# Substitutions in a minibinder against a transposase IS200-like protein

The target is a transposase IS200-like domain-containing protein from Cytophagales, and the sequence used may be one domain of it. Its site is a mostly helical surface where exposed hydrophobic side chains lie among charged and polar ones. The binder is a 70-residue minibinder that faces this surface with helices 1 and 3.

Target sequence: MGLRNRKFYQEKNIFFTSTTCYCKLHLLAIGNSMQILAQSLNFCSNKYQAAILGYVLMPNHIHFILHVPDGAKRIDFMRDFKKFTSIKTRQEIEKYRPGDLENLRYKKDSQVFKVWQDRFDELYLESRELLHIKLNYIHTNPLQSHWNLSQKPEEYLHSSAMFYEQGIQNTVNLSHYMDFI

Starting binder sequence: QSEEDWERLFDIVMEKVDPLMKQGNFPAARQIVEKFKEFASDDFDDYEELQELLQFLLEYIDYVEDQANQ

The predicted pose of the binder on its target:
Amino acid sequence: MGLRNRKFYQEKNIFFTSTTCYCKLHLLAIGNSMQILAQSLNFCSNKYQAAILGYVLMPNHIHFILHVPDGAKRIDFMRDFKKFTSIKTRQEIEKYRPGDLENLRYKKDSQVFKVWQDRFDELYLESRELLHIKLNYIHTNPLQSHWNLSQKPEEYLHSSAMFYEQGIQNTVNLSHYMDFI
Amino acid sequence: QSEEDWERLFDIVMEKVDPLMKQGNFPAARQIVEKFKEFASDDFDDYEELQELLQFLLEYIDYVEDQANQ
Repeated sequence: MGLRNRKFYQEKNIFFTSTTCYCKLHLLAIGNSMQILAQSLNFCSNKYQAAILGYVLMPNHIHFILHVPDGAKRIDFMRDFKKFTSIKTRQEIEKYRPGDLENLRYKKDSQVFKVWQDRFDELYLESRELLHIKLNYIHTNPLQSHWNLSQKPEEYLHSSAMFYEQGIQNTVNLSHYMDFI
Repeated sequence: QSEEDWERLFDIVMEKVDPLMKQGNFPAARQIVEKFKEFASDDFDDYEELQELLQFLLEYIDYVEDQANQ
């Protein structure tokens, strides 16, 4: 039972992914950045025929569960997503909080501004149990005491919680994980 | 000639493209991007990166148009 389930999930190419803002700055709450991130997830998922099985957009980081039919394309997905959103988010910061832009300068005297940390974290979801753990983690992230962004997971608008609790579609085009296991 | 030079060019392109996208004028949005692809000098240090980004933007315009037609 367990070995077949792990092999099954490996063949399904399901990944938990996290990326964090440069210096953990709260950049994603500026302007329309949350909507930009959601639209970018939709665009990248369309481009790579990927599915978003769960997500949360926090003020300084994001988590999502990604299915890609060709697992190698997950790297291209993340490259395109981070590059596009880096530029669009910097434009939001320049527009709405221009004083914060200097906090993003990568090198003294450089005009290069960083939105994301260079690396992203990735975990292959090898079992149904691990997928449930990560989905629950994603949905309860806004409830952590230092965030306290909502009292219930489904009340935080920038996550997949309402889709799973109530079947309500979201600004991110979501697929239910059960369709892929 | 630096990374900030092509980022500023991309910013200018987006400033022209975004209003056209909101108006649903996708052919005009594509023409702006194609014009900038032709305008960009191939002696930029980051020429290939800029061309890749402008091509990515063309794909984005096509995506938005497809969503608008659904």

All structures and binding effects here are computed estimates that experiments would have to confirm. Each variant is made from the current lead, initially the starting binder, and compared with it. Substitutions always refer to the binder.

## Helix 1 and the far end of helix 3

Predicted affinity for the Glu4→Tyr, Asp18→Leu variant goes down. In the starting binder, Glu4 grazes the target's Ser110–Val112 loop and Asp18 forms a salt bridge with target Lys88. Leucine cannot supply that charge pair, which may matter, but the variant cannot be placed reliably on the target, so its contacts are unknown.

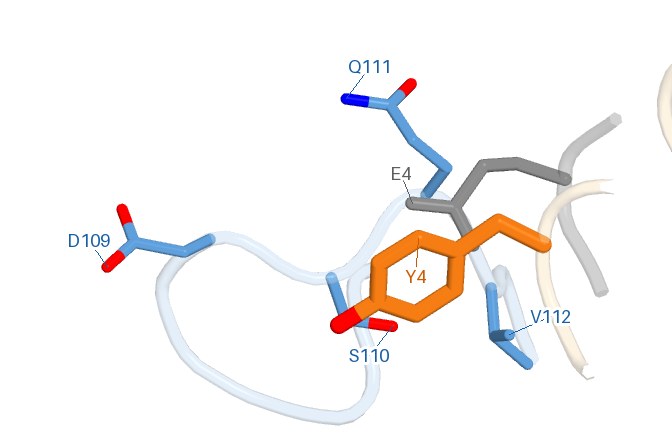
Glu4→Tyr beside target Asp109, Ser110, Gln111 and Val112, with the old side chain gray, the new one orange and target residues blue. Each close-up shows one of several predicted models, with close polar atoms joined by dashes; the text counts only contacts that most of the models share.

With Glu4→Arg, Glu7→Gln, Asp11→Glu and Tyr63→Ile present, the binder's hold is predicted to loosen. Glu7 and Asp11 originally pair with target Arg90, while Tyr63 lies against target Asn42, Phe43 and Asn46 and hydrogen-bonds to the Asn42 backbone. The variant gives up acidic charge and an aromatic ring, and its binding geometry is uncertain.

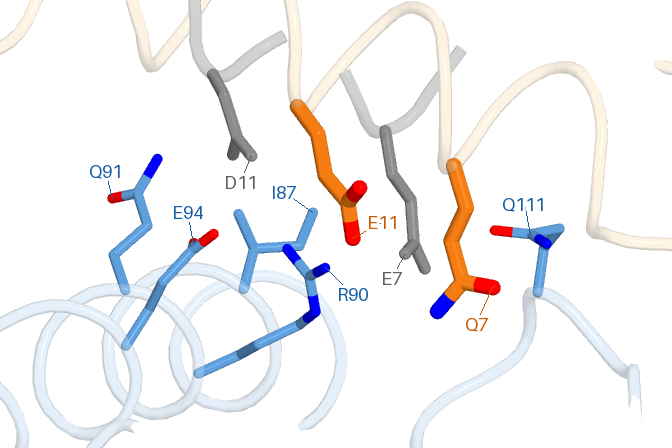
Asp11→Glu and Glu7→Gln near target Ile87, Arg90, Gln91 and Glu94.

The combination Arg8→Lys, Phe10→Met, Tyr60→Met and Tyr63→Val is flagged for a predicted affinity loss. Lysine keeps the charge that Arg8 offers target Glu94, but the other substitutions remove rings that cover the target's Ile87, Phe43 and Phe84. Reduced hydrophobic coverage is a plausible cause, although no dependable arrangement emerges to test it.

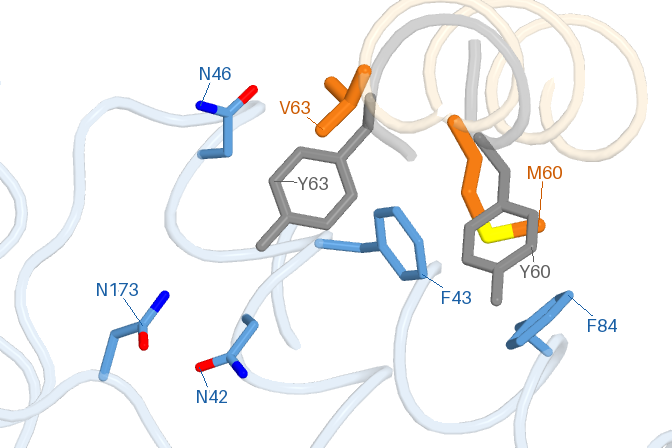
Tyr63→Val and Tyr60→Met near target Asn42, Phe43, Asn46 and Phe84.

Predicted affinity for the Glu4→Met, Asp11→Glu, Glu59→Ala, Tyr63→Asn variant falls. Alanine cannot reproduce the salt bridge from Glu59 to target Lys47, and asparagine offers target Phe43 much less surface than tyrosine does. The modelled placement is unreliable, and the starting binder remains the current lead.

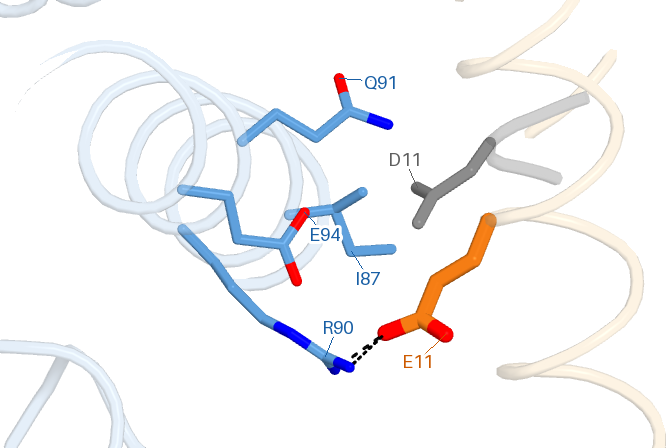
Asp11→Glu near target Ile87, Arg90, Gln91 and Glu94.

## The surface around target Phe43 and Phe84

Provided Asp11→Val and Phe56→Leu are present, the binder's hold is expected to tighten. Val11 gives up the salt bridge to target Arg90 and the hydrogen bond to target Gln91, and only brushes Gln91 and neighboring Ile87. It also removes a negative charge from beside target Glu94, which may offset those losses. Leu56 meets the same target residues as phenylalanine (Phe43, Asp80 and Phe84), and binder Met14 gains contact with target Lys88. The effects cannot be separated, and both substitutions enter the current lead.

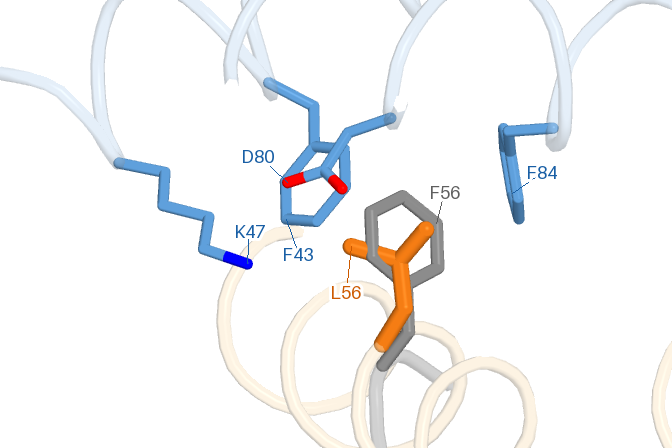
Phe56→Leu beside target Phe43, Lys47, Asp80 and Phe84.

Glu4→Ala with Leu56→Gln registers a large predicted affinity loss. In the current lead, Glu4 rests against target Gln111 and Val112 and hydrogen-bonds to the Gln111 backbone, which an alanine side chain cannot do. Glutamine would put a polar amide against target Phe43 and Phe84. Either could be costly, but the variant's position is too uncertain to tell.

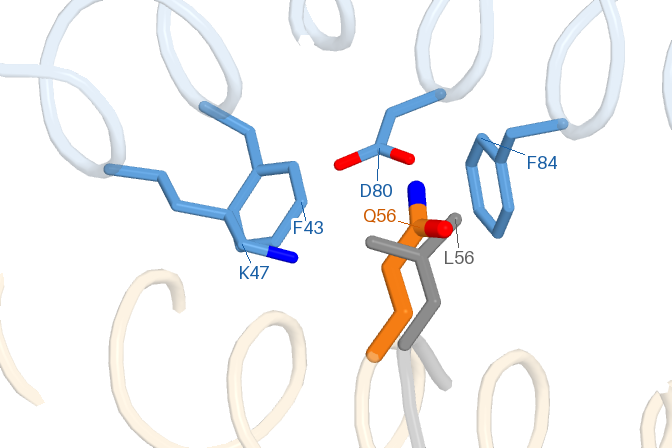
Leu56→Gln beside target Phe43, Lys47, Asp80 and Phe84.

Predicted affinity for the Tyr60→Gly, Tyr63→Ala variant drops sharply. The two tyrosines share target Phe43, with Tyr60 also reaching Phe84 and Tyr63 reaching Asn42 and Asn46. No credible complex is obtained without them, presumably because little side chain remains to cover this patch. Glycine may also destabilize helix 3.

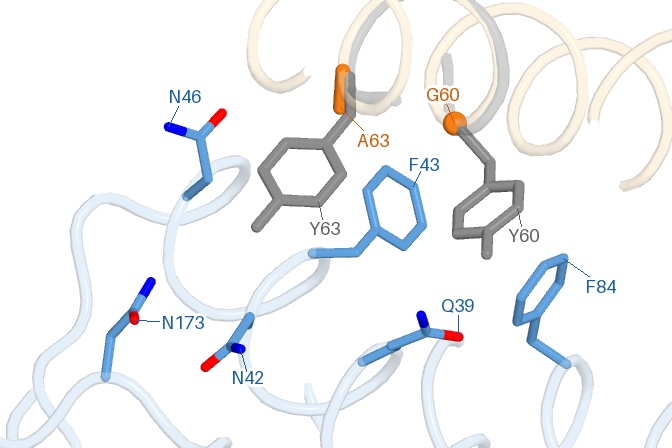
Tyr60→Gly and Tyr63→Ala near target Asn42, Phe43, Asn46 and Phe84, with the variant laid onto the earlier design's pose.

With Glu4→Thr, Asp18→Asn, Leu56→Ile and Tyr63→Asn, the modelled hold loosens greatly. The substitutions shorten the side chain at the target's Gln111 loop, neutralize the partner of target Lys88 and reshape two contacts with target Phe43. The binding mode is unresolved, so even the conservative isoleucine cannot be judged separately.

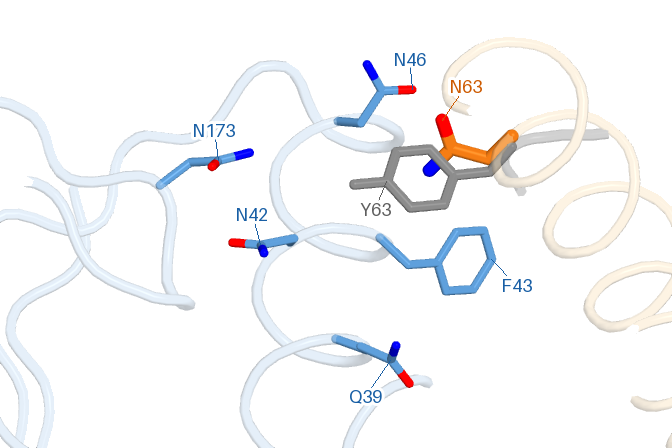
Tyr63→Asn near target Asn42, Phe43 and Asn46, with the variant laid onto the earlier design's pose.

## The target's Lys47 and Lys83 flanks

The set Glu7→Asp, Glu49→Asp, Glu59→Asp and Ile61→Val is flagged for a predicted affinity gain. Glu7 only skims target Val112 and Phe113 in the preceding lead, whereas Asp7 forms a salt bridge with target Lys83. Asp59 keeps the Phe43 contact and Lys47 salt bridge on the target and also nestles against that lysine. Binder positions 49 and 61 make no lasting contact, and Met14 leaves target Lys88. The shorter acids may suit these lysines better, and all four substitutions are carried forward.

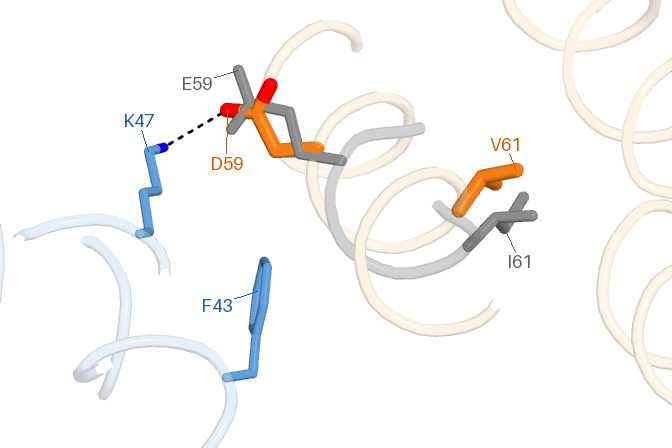
Glu59→Asp and Ile61→Val, shown with target Phe43 and Lys47.

Predicted affinity for the Phe10→Leu, Glu52→Gln, Asp59→Asn, Tyr60→Ile variant decreases. The binder moves to another surface, where Leu10 meets target His132 and Ile133 and Ile60 meets target Tyr164, Tyr177 and Met178. Neutralizing Glu52 and Asp59 removes their salt bridges to target Arg79 and Lys47, which, along with the lost rings, may make the original site less attractive.

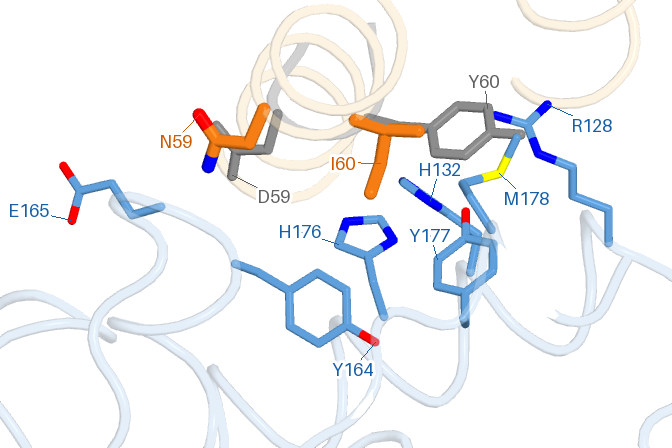
Tyr60→Ile and Asp59→Asn near target Tyr164, Glu165, Tyr177 and Met178, with the old binder laid onto the new pose.

When Asp59→Glu and Tyr60→Phe are present, the predicted hold weakens. Glu59 retains the salt bridge to target Lys47 but loses the close packing against it. Phe60 still covers target Phe43 and Phe84 and adds Gln39, while binder Met14 regains target Lys88. These contacts do not clearly explain the decline, which could reflect the longer acid or the missing hydroxyl.

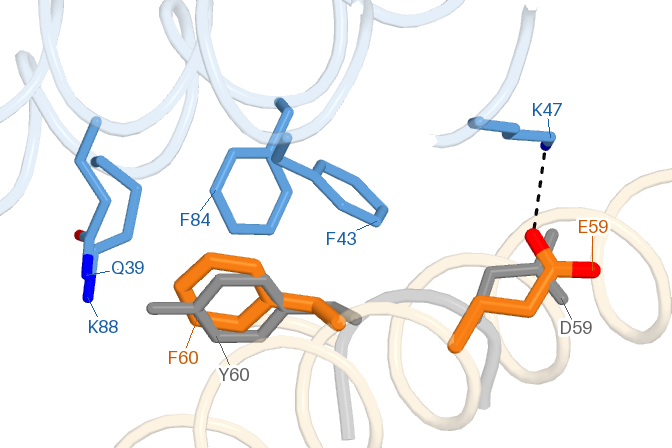
Tyr60→Phe and Asp59→Glu among target Gln39, Phe43, Lys47, Phe84 and Lys88.

## The target helix bearing Ile87 and Gln91

Phe10→Leu with Phe39→Ala registers a predicted affinity gain. Phe10 touches target Phe84 and Ile87, while Leu10 keeps only Ile87, and position 39 in helix 2 has no persistent target contact. Binder Val11 now meets target Arg90 and Leu56 gains contact with target Phe84, although Asp59 packs less closely against target Lys47. The smaller side chains may let the helices settle differently. This variant becomes the current lead.

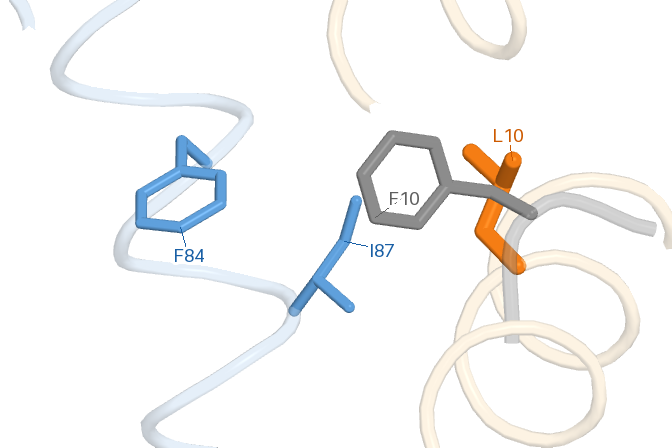
Phe10→Leu beside target Phe84 and Ile87.

Predicted affinity for the Leu10→Tyr, Asp59→Tyr variant falls steeply. Tyr10 leaves target Ile87 for Arg90, Gln91 and Glu94, hydrogen-bonding to the last. Tyr59 lies against target Phe43 and Lys47 but cannot form a salt bridge. The new contacts apparently fail to replace a hydrophobic contact and a charge pair.

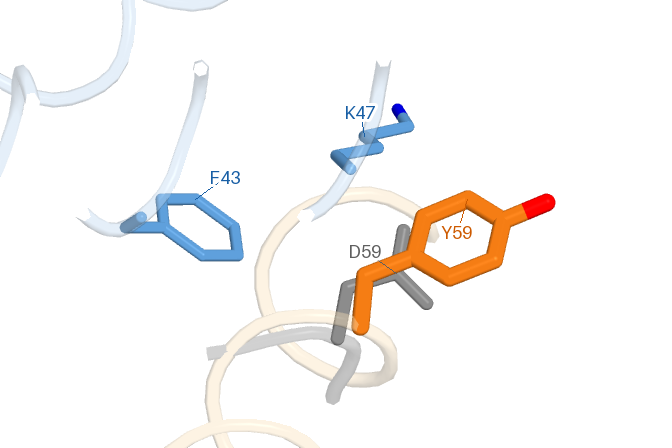
Asp59→Tyr beside target Phe43 and Lys47.

With Arg8→Gln, Glu15→Leu, Asp59→Tyr and Tyr63→His in place, the hold is expected to loosen markedly. Gln8 removes a positive charge near target Arg90, and Leu15, like glutamate, only grazes target Gln91. The salt bridge to target Lys47 is again lost, His63 keeps target Phe43 but not Asn42 or Asn46, and binder Leu56 slips off target Phe84. The losses along helix 3 probably outweigh any relief of repulsion.

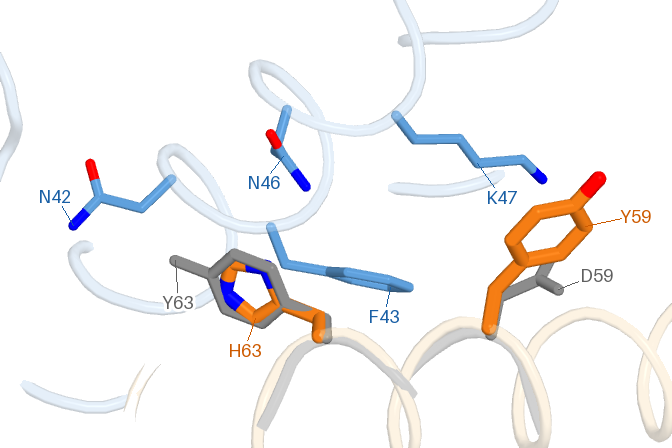
Tyr63→His and Asp59→Tyr near target Asn42, Phe43, Asn46 and Lys47.

The combination Met14→Leu, Glu15→Leu, Asp18→Gln and Leu57→Met is flagged for a predicted affinity loss. Position 14 shifts from target Gln91 to Ile87 and Lys88, and Gln18 trades the Lys88 salt bridge for a hydrogen bond to Gln91. Positions 15 and 57 keep their contacts, but binder Val11 and Leu56 lose target Arg90 and Phe84, respectively. The lost charge pair and packing may both contribute.

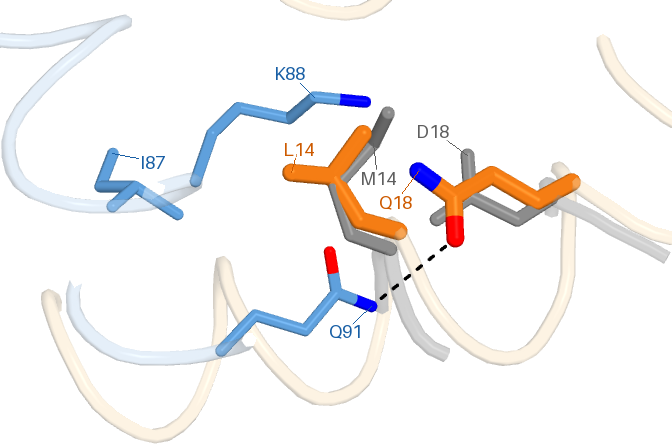
Met14→Leu and Asp18→Gln beside target Ile87, Lys88 and Gln91.

Predicted affinity for the Glu15→Thr, Tyr47→Asn, Leu53→Ser, Gln55→Asp variant goes up. Thr15 hydrogen-bonds to target Gln91, which glutamate only brushes, and binder Met14 gains target Ile87. Ser53 preserves leucine's contact with target Lys83, while binder positions 47 and 55 have no steady partners. The hydrogen bond is a plausible contributor, though it is not isolated, and all four substitutions join the current lead.

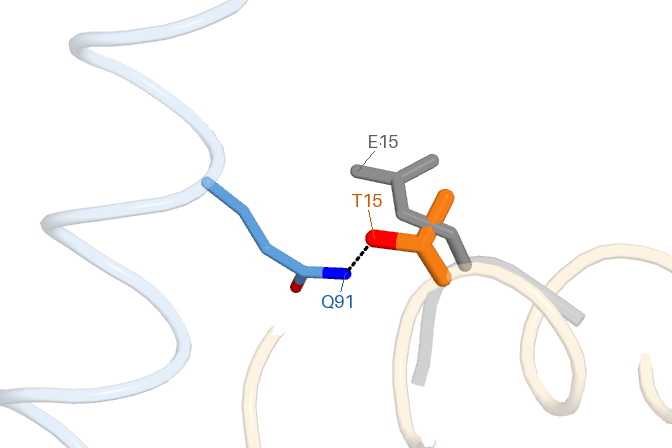
Glu15→Thr beside target Gln91.

## The periphery and the center

Provided Glu3→Asn, Asp42→Ala, Asp45→Gly and Leu57→Tyr are present, the modelled hold stays about the same. Asn3 just reaches target Gln111, Tyr57 touches target Phe84 more lightly than leucine, and binder positions 42 and 45 remain out of contact. Helix 1 exchanges partners: Asp5 gains target Phe113, Asp7 trades its salt bridge with target Lys83 for contact with Ile87, and Val11 moves from Ile87 to Gln91, which Met14 releases. The changes appear to cancel, and the current lead is kept.

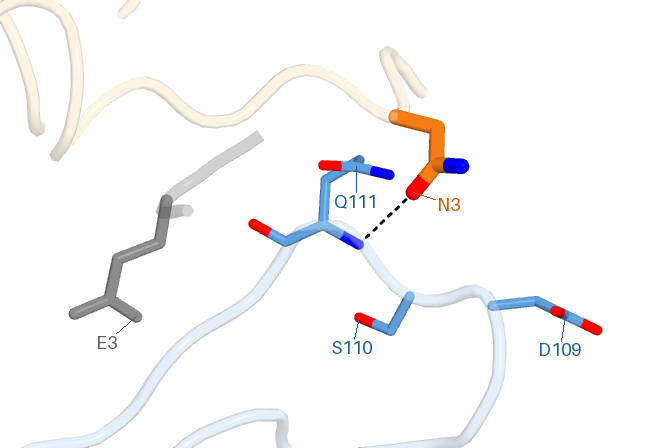
Glu3→Asn near target Asp109, Ser110 and Gln111, with the old binder laid onto the new pose.

The set Asp7→Leu, Leu10→Lys, Leu56→Phe and Tyr60→Phe registers a large predicted affinity loss. Leu7 exchanges the salt bridge with target Lys83 for contacts with Ser86, Ile87 and Arg90. Lys10 still touches target Ile87 but brings positive charge to an already basic helix. Phe56 reaches target Lys47 instead of Lys83, Phe60 keeps its aromatic partners, and binder Tyr63 loses target Asn42. Poorer charge complementarity is a likely contributor.

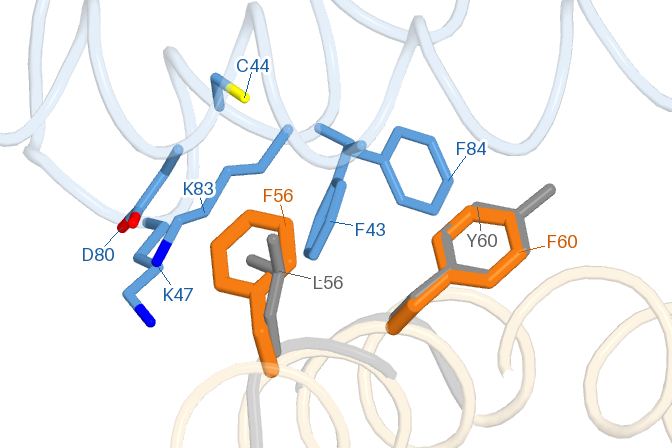
Leu56→Phe and Tyr60→Phe among target Phe43, Lys47, Asp80, Lys83 and Phe84.

## What the target wants from a binder

The best design overall is the lead formed by adding Glu15→Thr, Tyr47→Asn, Leu53→Ser and Gln55→Asp. It is predicted to bind far better than the starting binder, with a confidently modelled interface.

Final binder sequence: QSEEDWDRLLVIVMTKVDPLMKQGNFPAARQIVEKFKEAASDDFDDNEDLQESLDLLLDYVDYVEDQANQ

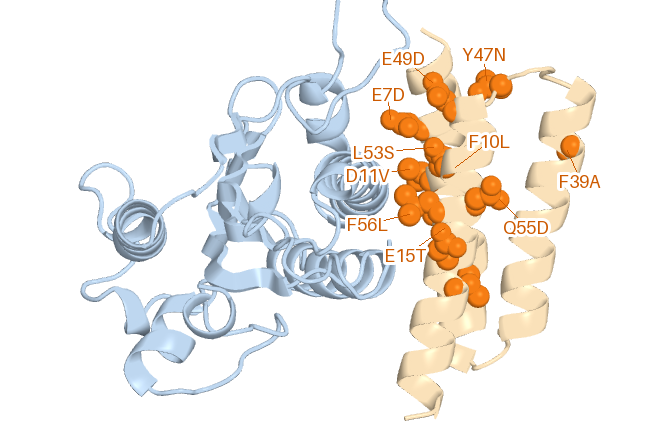
The final complex, with the target pale blue, the binder pale orange and side chains that differ from the start as orange spheres.

The predictions favor a hydrophobic center bordered by acids, although no substitution is tested alone. On binder helix 3, Leu56, Leu57, Tyr60 and Tyr63 together cover target Phe43 and Phe84, with Tyr63 extending to Asn42 and Asn46. On helix 1, the aliphatic Leu10, Val11 and Met14 surround target Ile87.

At the edges, the predictions favor aspartates at binder positions 7, 18 and 59, paired with target Lys83, Lys88 and Lys47, respectively. A small hydrogen-bonding residue such as Thr15 suits target Gln91, Ser53 suffices beside Lys83, and Glu4 rests on the target's Gln111–Val112 loop.

The changes to avoid, on these predictions, are replacing Tyr60, Tyr63 or Glu4, neutralizing the three aspartates, placing tyrosine or lysine at position 10, and putting a polar side chain at position 56. Every variant containing one of these has lower predicted affinity than the lead it comes from, even where it forms new contacts.